Designing a minibinder against a putative DNA-binding protein

A phenylalanine near the end of the target chain marks this site, alongside helical hydrophobic residues and arginine-bearing loops. The target is a putative DNA-binding protein from Alphaproteobacteria, possibly a single domain of it. Structures and binding outcomes here are all predictions, with no measurements behind them.

Target: MPRRQPDALDRLIGRNIRQQRLKRGLSQTELADAIGIRFQQLQKYEKAKNRITASRLYLIARRLDVPFEVMFEG

Starting binder: MESSESESELYRLIRLAIRILARLARRDPRNSEMYRSYISGFKSLKSKVEAGEFPASVVEEYILDWIEELEEEEEEE

Predicted complex (target, then binder):
């Protein structure tokens, strides 16, 4: 369990991850494999069930070829 | 009624995070682009609070978790 409960920011980030992944035509499994996590963990980030670490969010942004701050847009 | 005090804690946490990131970037220049990206992200979150898009308390909790991550990374090197 993360130290804090997921909140509106976790939902914003999860929505942006999903939107950027889909723009690249990647499945959850493909993105998760590329950044070295299980697809269930990526699924939880996208649904805001767990709080993502800064390092994992950076790896996701880099793999999706977007600036880190794009994950906070919307 | 004390919204400026809430934002004061947010600014304190952001300044702390930036100081940690500066130390990490000096010790690990191979990842300097990553640390600069984190700083840009924190500044973006600060701007969202200033624009009223999120309560300061929501962003503070997130930044606290990421500060802990950064402190652990600093100790592992």
């Amino acid at each position: 369990m993360p130290r804090r409960q997921p909140d509106a920011l976790d939902r914003l980030i999860g929505r942006n991850i999903r939107q950027q992944r889909l723009k690249r035509g990647l499945s959850q499994t493909e993105l998760a494999d590329a950044i070295g996590i299980r697809f269930q963990q990526l699924q939880k980030y996208e649904k805001a069930k767990n709080r993502i670490t800064a390092s994992r969010l950076y790896l996701i942004a880099r793999r999706l070829d977007v600036p880190f701050e794009v994950m906070f847009e919307g | 009624m004390e919204s400026s005090e809430s934002e004061s804690e947010l600014y304190r946490l952001i300044r702390l995070a930036i100081r940690i990131l500066a130390r990490l970037a000096r010790r690990d220049p191979r990842n300097s682009e990553m640390y600069r990206s984190y700083i840009s992200g924190f500044k973006s979150l600060k701007s969202k609070v200033e624009a009223g898009e999120f309560p300061a308390s929501v962003v503070e909790e997130y930044i606290l978790d990421w500060i802990e991550e950064l402190e652990e990374e600093e100790e592992e090197e």

Each candidate is compared with the reference, the best design so far. Mutations are always in the binder.

Gly41→Arg changes a helix 2 residue that only grazes the target's Phe68 and Phe72. After this mutation, predicted affinity is much lower. No reliable bound arrangement emerges, probably because a long, charged side chain cannot fit against these rings.

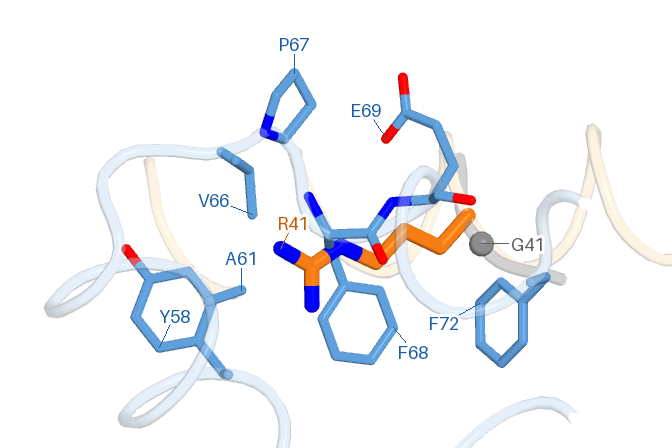
Gly41→Arg overlaid on the reference pose near target Phe68 and Phe72, with the old residue gray, the new one orange and target residues blue. In every panel, a dashed line is a polar contact in that particular model; the discussion ignores those that don't recur across predictions.

Leu45→Trp enlarges a helix 2 side chain resting on the target's Leu9 and Phe72. If it is applied, binding is expected to go down sharply. Tryptophan keeps both partners and reaches target Ile13, but binder Lys48 loses its packing and backbone hydrogen bond with Phe72. The bulky ring may push its neighbors out of place.

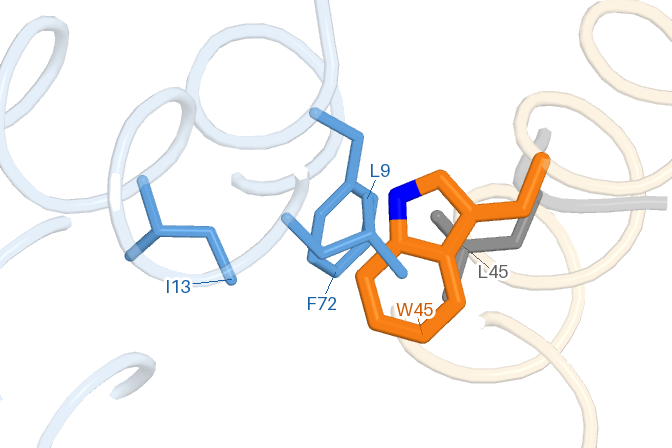
Leu45→Trp with target Leu9, Ile13 and Phe72.

Ser40→Arg, Phe54→Tyr and Trp66→Arg come together. Ser40 brushes the target's Glu69, and the loop residue Phe54 lies on its Ala8, Leu9 and Leu12. Trp66, in helix 3, covers target Thr53, Ala54, Leu57, Phe68 and Phe72 and hydrogen-bonds to the Ile52 backbone. With all three, modelled affinity falls steeply. No dependable pose remains. Burying a charge at 66 is a plausible cause, though it is not tested alone.

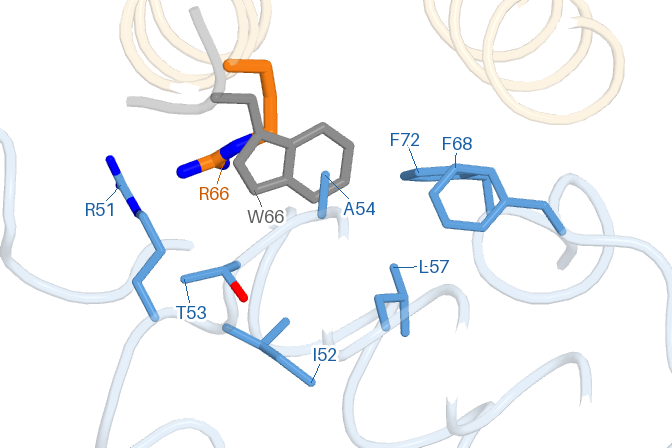
Trp66→Arg with target Ile52, Ala54, Leu57, Phe68 and Phe72.

Val59→Leu lengthens a helix 3 residue in faint contact with the target's Leu9. On this prediction, it would make binding weaker. Leucine touches Leu9 just as faintly, so the contacts leave the loss unexplained.

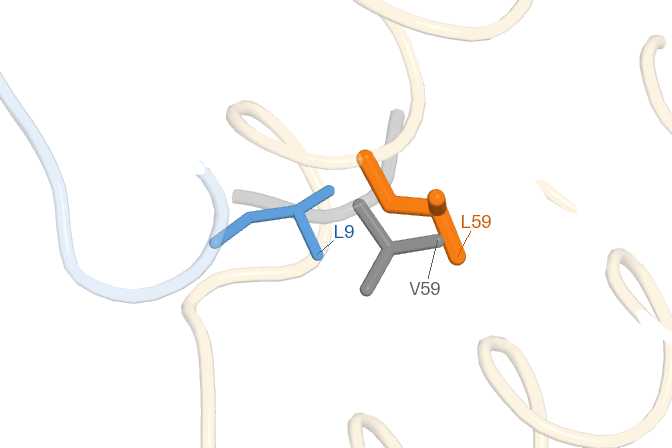
Val59→Leu beside target Leu9.

Tyr38→Phe is combined with Val58→Ala and Glu61→Gly. In helix 2, Tyr38 packs against the target's Ala54, Tyr58 and Phe68 and hydrogen-bonds to its Ser55 backbone. In helix 3, Val58 skims target Asp7 and Leu9, while Glu61 sits near the like-charged Asp7 and makes a backbone hydrogen bond to target Arg51. If these mutations were made, predicted binding would be essentially untouched. Phe38 trades its hydrogen bond for packing on Ser55, Ala58 loses Leu9, and Gly61 removes the repulsion while keeping the backbone bond. Gains and losses may cancel.

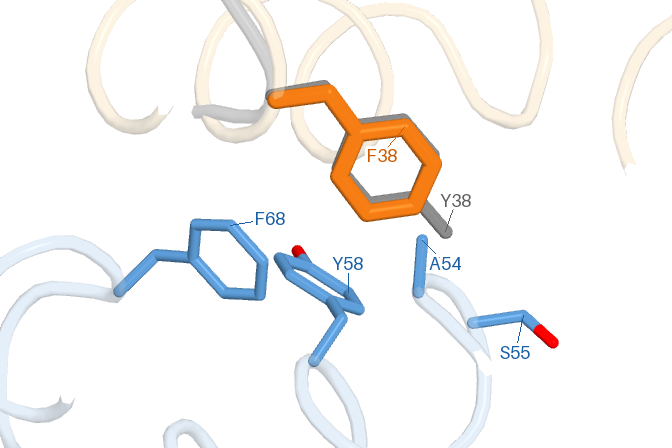
Tyr38→Phe with target Ala54, Ser55, Tyr58 and Phe68.

Ser37→Ala, at a helix 2 position against the target's Tyr58 and Phe68, now accompanies Tyr38→Phe and Glu61→Gly. After these mutations, computed affinity is higher, and this candidate becomes the reference. Ala37 keeps both aromatic partners, and Phe38 and Gly61 behave as before. Alanine plausibly suits the nonpolar surface and the helix better than serine, but Val58 is also retained this time, so no single mutation can take the credit.

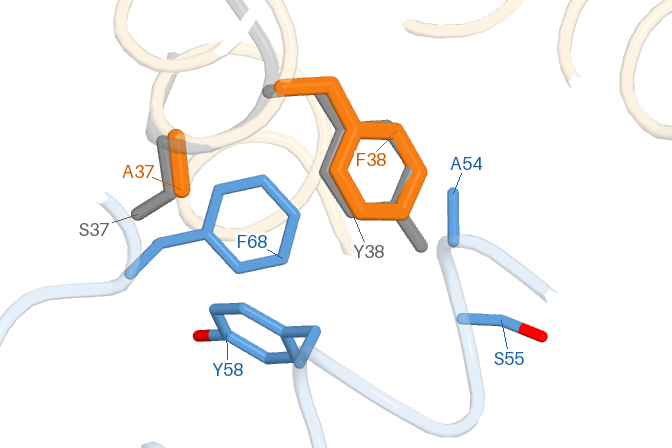
Tyr38→Phe and Ser37→Ala with target Ala54, Ser55, Tyr58 and Phe68.

Glu69→Arg reverses a helix 3 charge. This glutamate packs on the target's Thr53 and Ala54 and hydrogen-bonds to the backbone of Ala54 and Ser55 and to the Ser55 side chain. If the mutation is applied, binding is predicted to go down. Arginine retains only the Thr53 contact. A carboxylate can accept hydrogen bonds from exposed amides at the start of a target helix, which arginine cannot do, and this likely explains the loss.

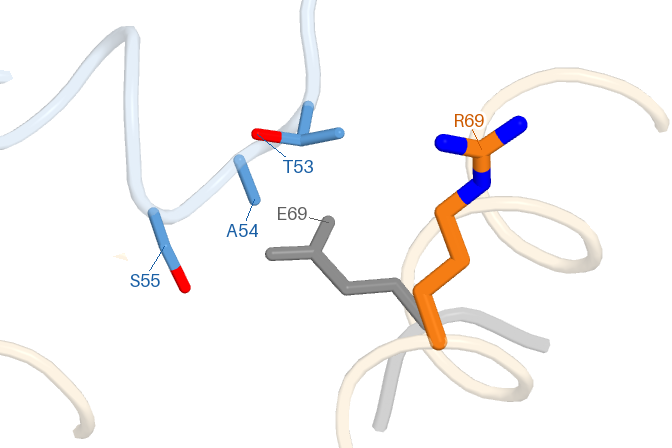
Glu69→Arg with target Thr53, Ala54 and Ser55.

Phe38→Tyr restores the hydroxyl to the ring lying on the target's Ala54, Ser55, Tyr58 and Phe68. When it goes into the binder, modelled affinity holds. The hydrogen bond to the Ser55 backbone returns, perhaps only repaying the cost of taking the hydroxyl out of water. The reference keeps Phe38.

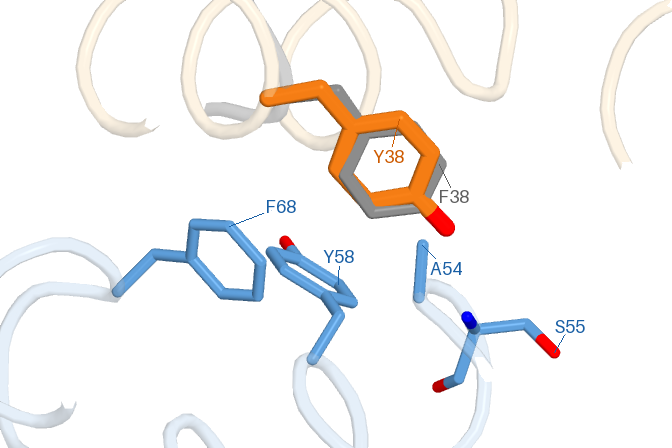
Phe38→Tyr with target Ala54, Ser55, Tyr58 and Phe68.

Met34→Val shortens a helix 2 side chain spanning the target's Ser55 and Tyr58. On this prediction, it would make binding far weaker. Valine reaches only Tyr58. Its shorter reach and poorer fit to a helix may both contribute, since one lost contact seems little for such a drop.

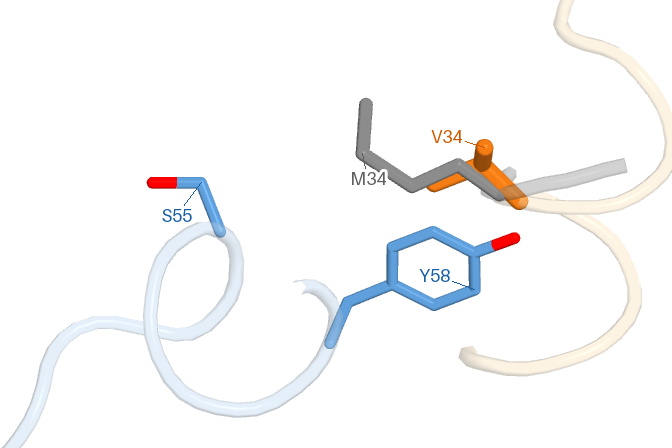
Met34→Val with target Ser55 and Tyr58.

Tyr35→His, Leu45→Ile and Trp66→Phe arrive together. Tyr35 has no lasting target contact, Leu45 meets the target's Leu9 and Phe72, and Trp66 covers its hydrophobic patch. If they were made, binding would probably be compromised, according to the prediction. His35 stays clear of the target and Ile45 keeps both partners, but Phe66 touches only target Ala54, and binder Tyr62 lets go of target Asp10. The responsible mutation cannot be singled out.

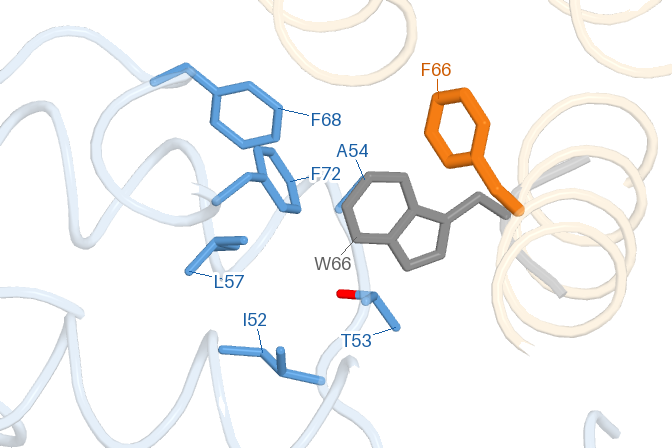
Trp66→Phe with target Ile52, Ala54, Leu57, Phe68 and Phe72.

Leu45→Phe puts a ring where leucine meets the target's Leu9 and Phe72. After this mutation, predicted affinity is about the same. Both contacts persist, suggesting room for phenylalanine even though tryptophan appears too large.

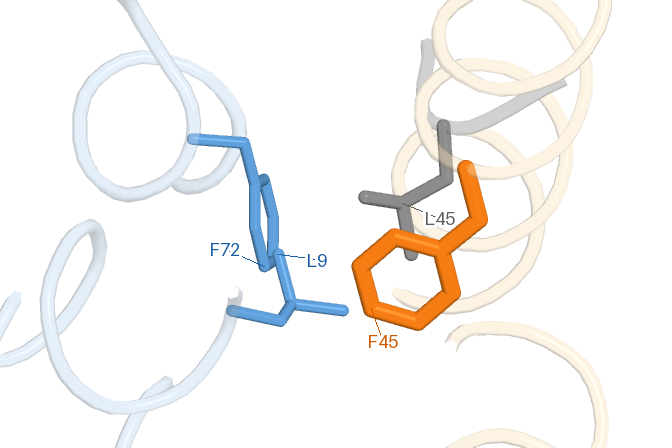
Leu45→Phe with target Leu9 and Phe72.

Trp66→Met replaces the ring that spans the hydrophobic patch and bonds to the target's Ile52 backbone. If it is applied, binding is expected to stay roughly flat. Methionine touches only target Ala54 and binder Tyr62 again releases target Asp10, while binder Val58 gains packing on target Asp7 and Leu9. The contacts do not readily explain this tolerance, which cautions against blaming Phe66 for the earlier loss.

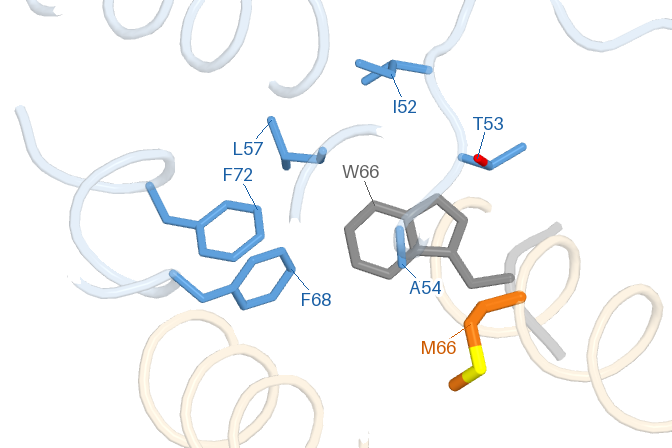
Trp66→Met with target Ile52, Ala54, Leu57, Phe68 and Phe72.

Ser44→Tyr enlarges a helix 2 residue that just reaches the target's Glu69 and Phe72. When it goes into the binder, computed affinity holds. Tyrosine packs against both and against target Glu73, but this acidic rim probably stays too exposed to water to reward a ring.

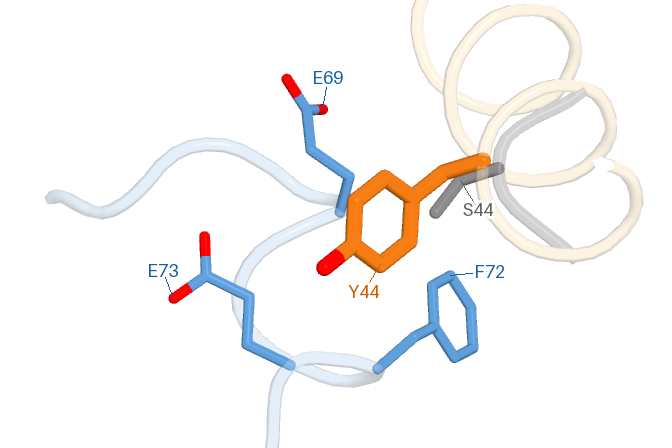
Ser44→Tyr with target Glu69, Phe72 and Glu73.

Glu33→Arg flips the charge of a helix 2 residue that brushes the target's Tyr58. On this prediction, it would make binding little different. Arginine is equally peripheral, so charge seems unimportant here.

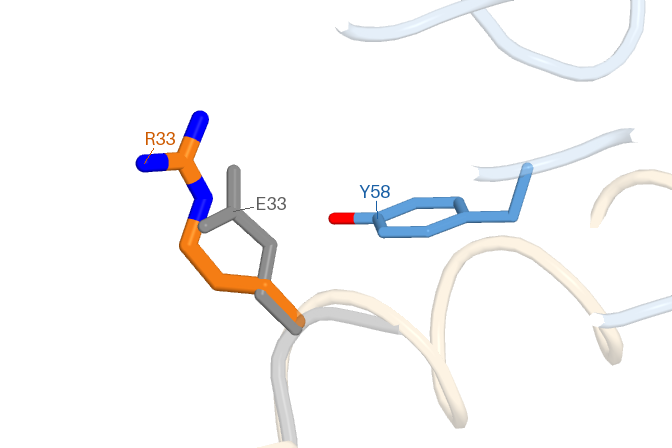
Glu33→Arg beside target Tyr58.

Leu45→His, Asp65→Trp and Glu69→His are applied together. Leu45 rests on the target's Leu9 and Phe72, Asp65 in helix 3 forms salt bridges with its Arg4 and Arg51, and Glu69 bonds to its Ala54 and Ser55. If these mutations were made, predicted binding would be severely compromised. No convincing complex forms. Removing two well-paired carboxylates and making a hydrophobic contact polar could each contribute.

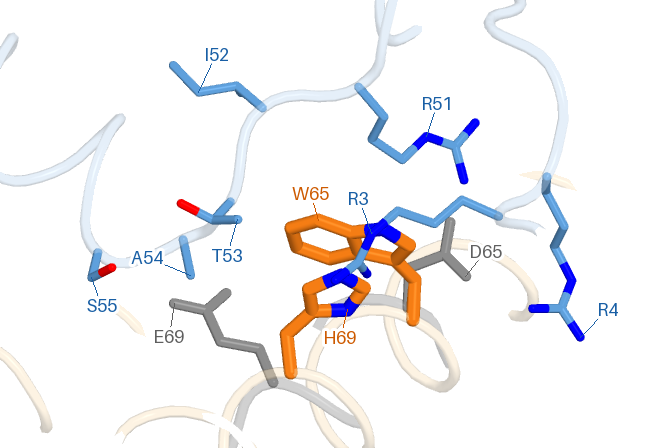
Asp65→Trp and Glu69→His overlaid on the reference pose near target Arg4, Arg51, Ala54 and Ser55.

Tyr62→Leu changes a helix 3 residue that packs against the target's Leu9, Asp10, Ile13 and Arg51 and hydrogen-bonds to Asp10. After this mutation, predicted affinity is much higher, and the candidate becomes the reference. Leucine touches only Leu9 and Arg51, so added contact is not the explanation. A smaller nonpolar side chain may let the helix settle more comfortably, without burying a hydroxyl against Asp10.

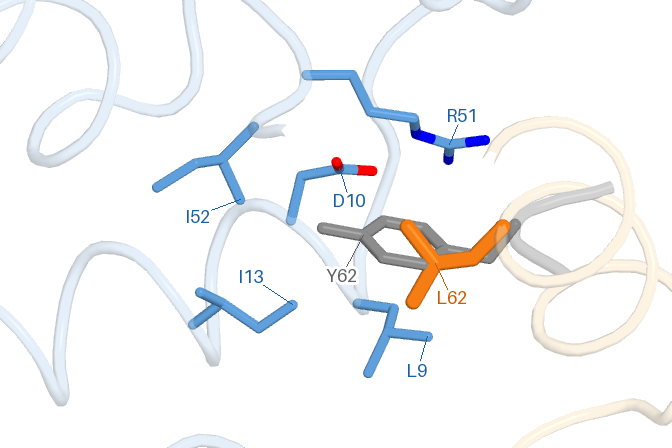
Tyr62→Leu with target Leu9, Asp10, Ile13 and Arg51.

This is the best design overall. It carries Ser37→Ala, Tyr38→Phe, Glu61→Gly and Tyr62→Leu, and is predicted to bind far better than the starting binder, with a confidently modelled interface.

Final binder: MESSESESELYRLIRLAIRILARLARRDPRNSEMYRAFISGFKSLKSKVEAGEFPASVVEGLILDWIEELEEEEEEE

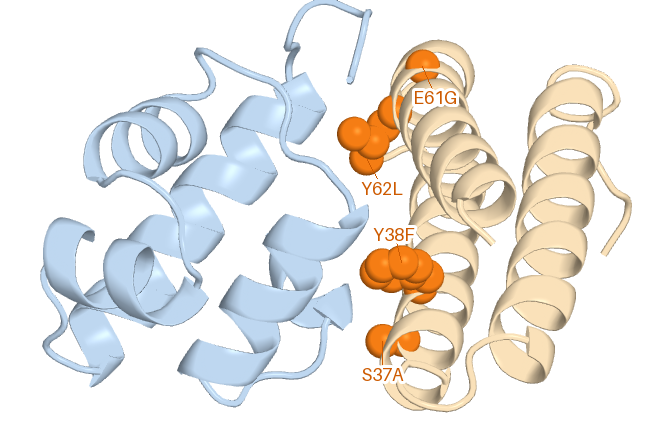
The final complex, with the target pale blue, the binder pale orange and side chains that differ from the start as orange spheres.

The predictions favor a close-fitting nonpolar face with well-placed acids beside it. Around the target's Tyr58 and Phe68, that means binder Met34, small residues at 37 and 41, and phenylalanine or tyrosine at 38. Around the target's Leu9, it means leucine or phenylalanine at 45, Val59 and especially Leu62, with Phe54 retained. Position 66 accepts tryptophan or methionine. Binder Glu69 supplies hydrogen bonds to target Ala54 and Ser55, and Asp65 pairs with target Arg4 and Arg51, although its contribution is not isolated. The predictions disfavor arginine at 41 or 69, tryptophan at 45, valine at 34 and leucine at 59, and show no reward for the changes tried at rim positions 33 and 44.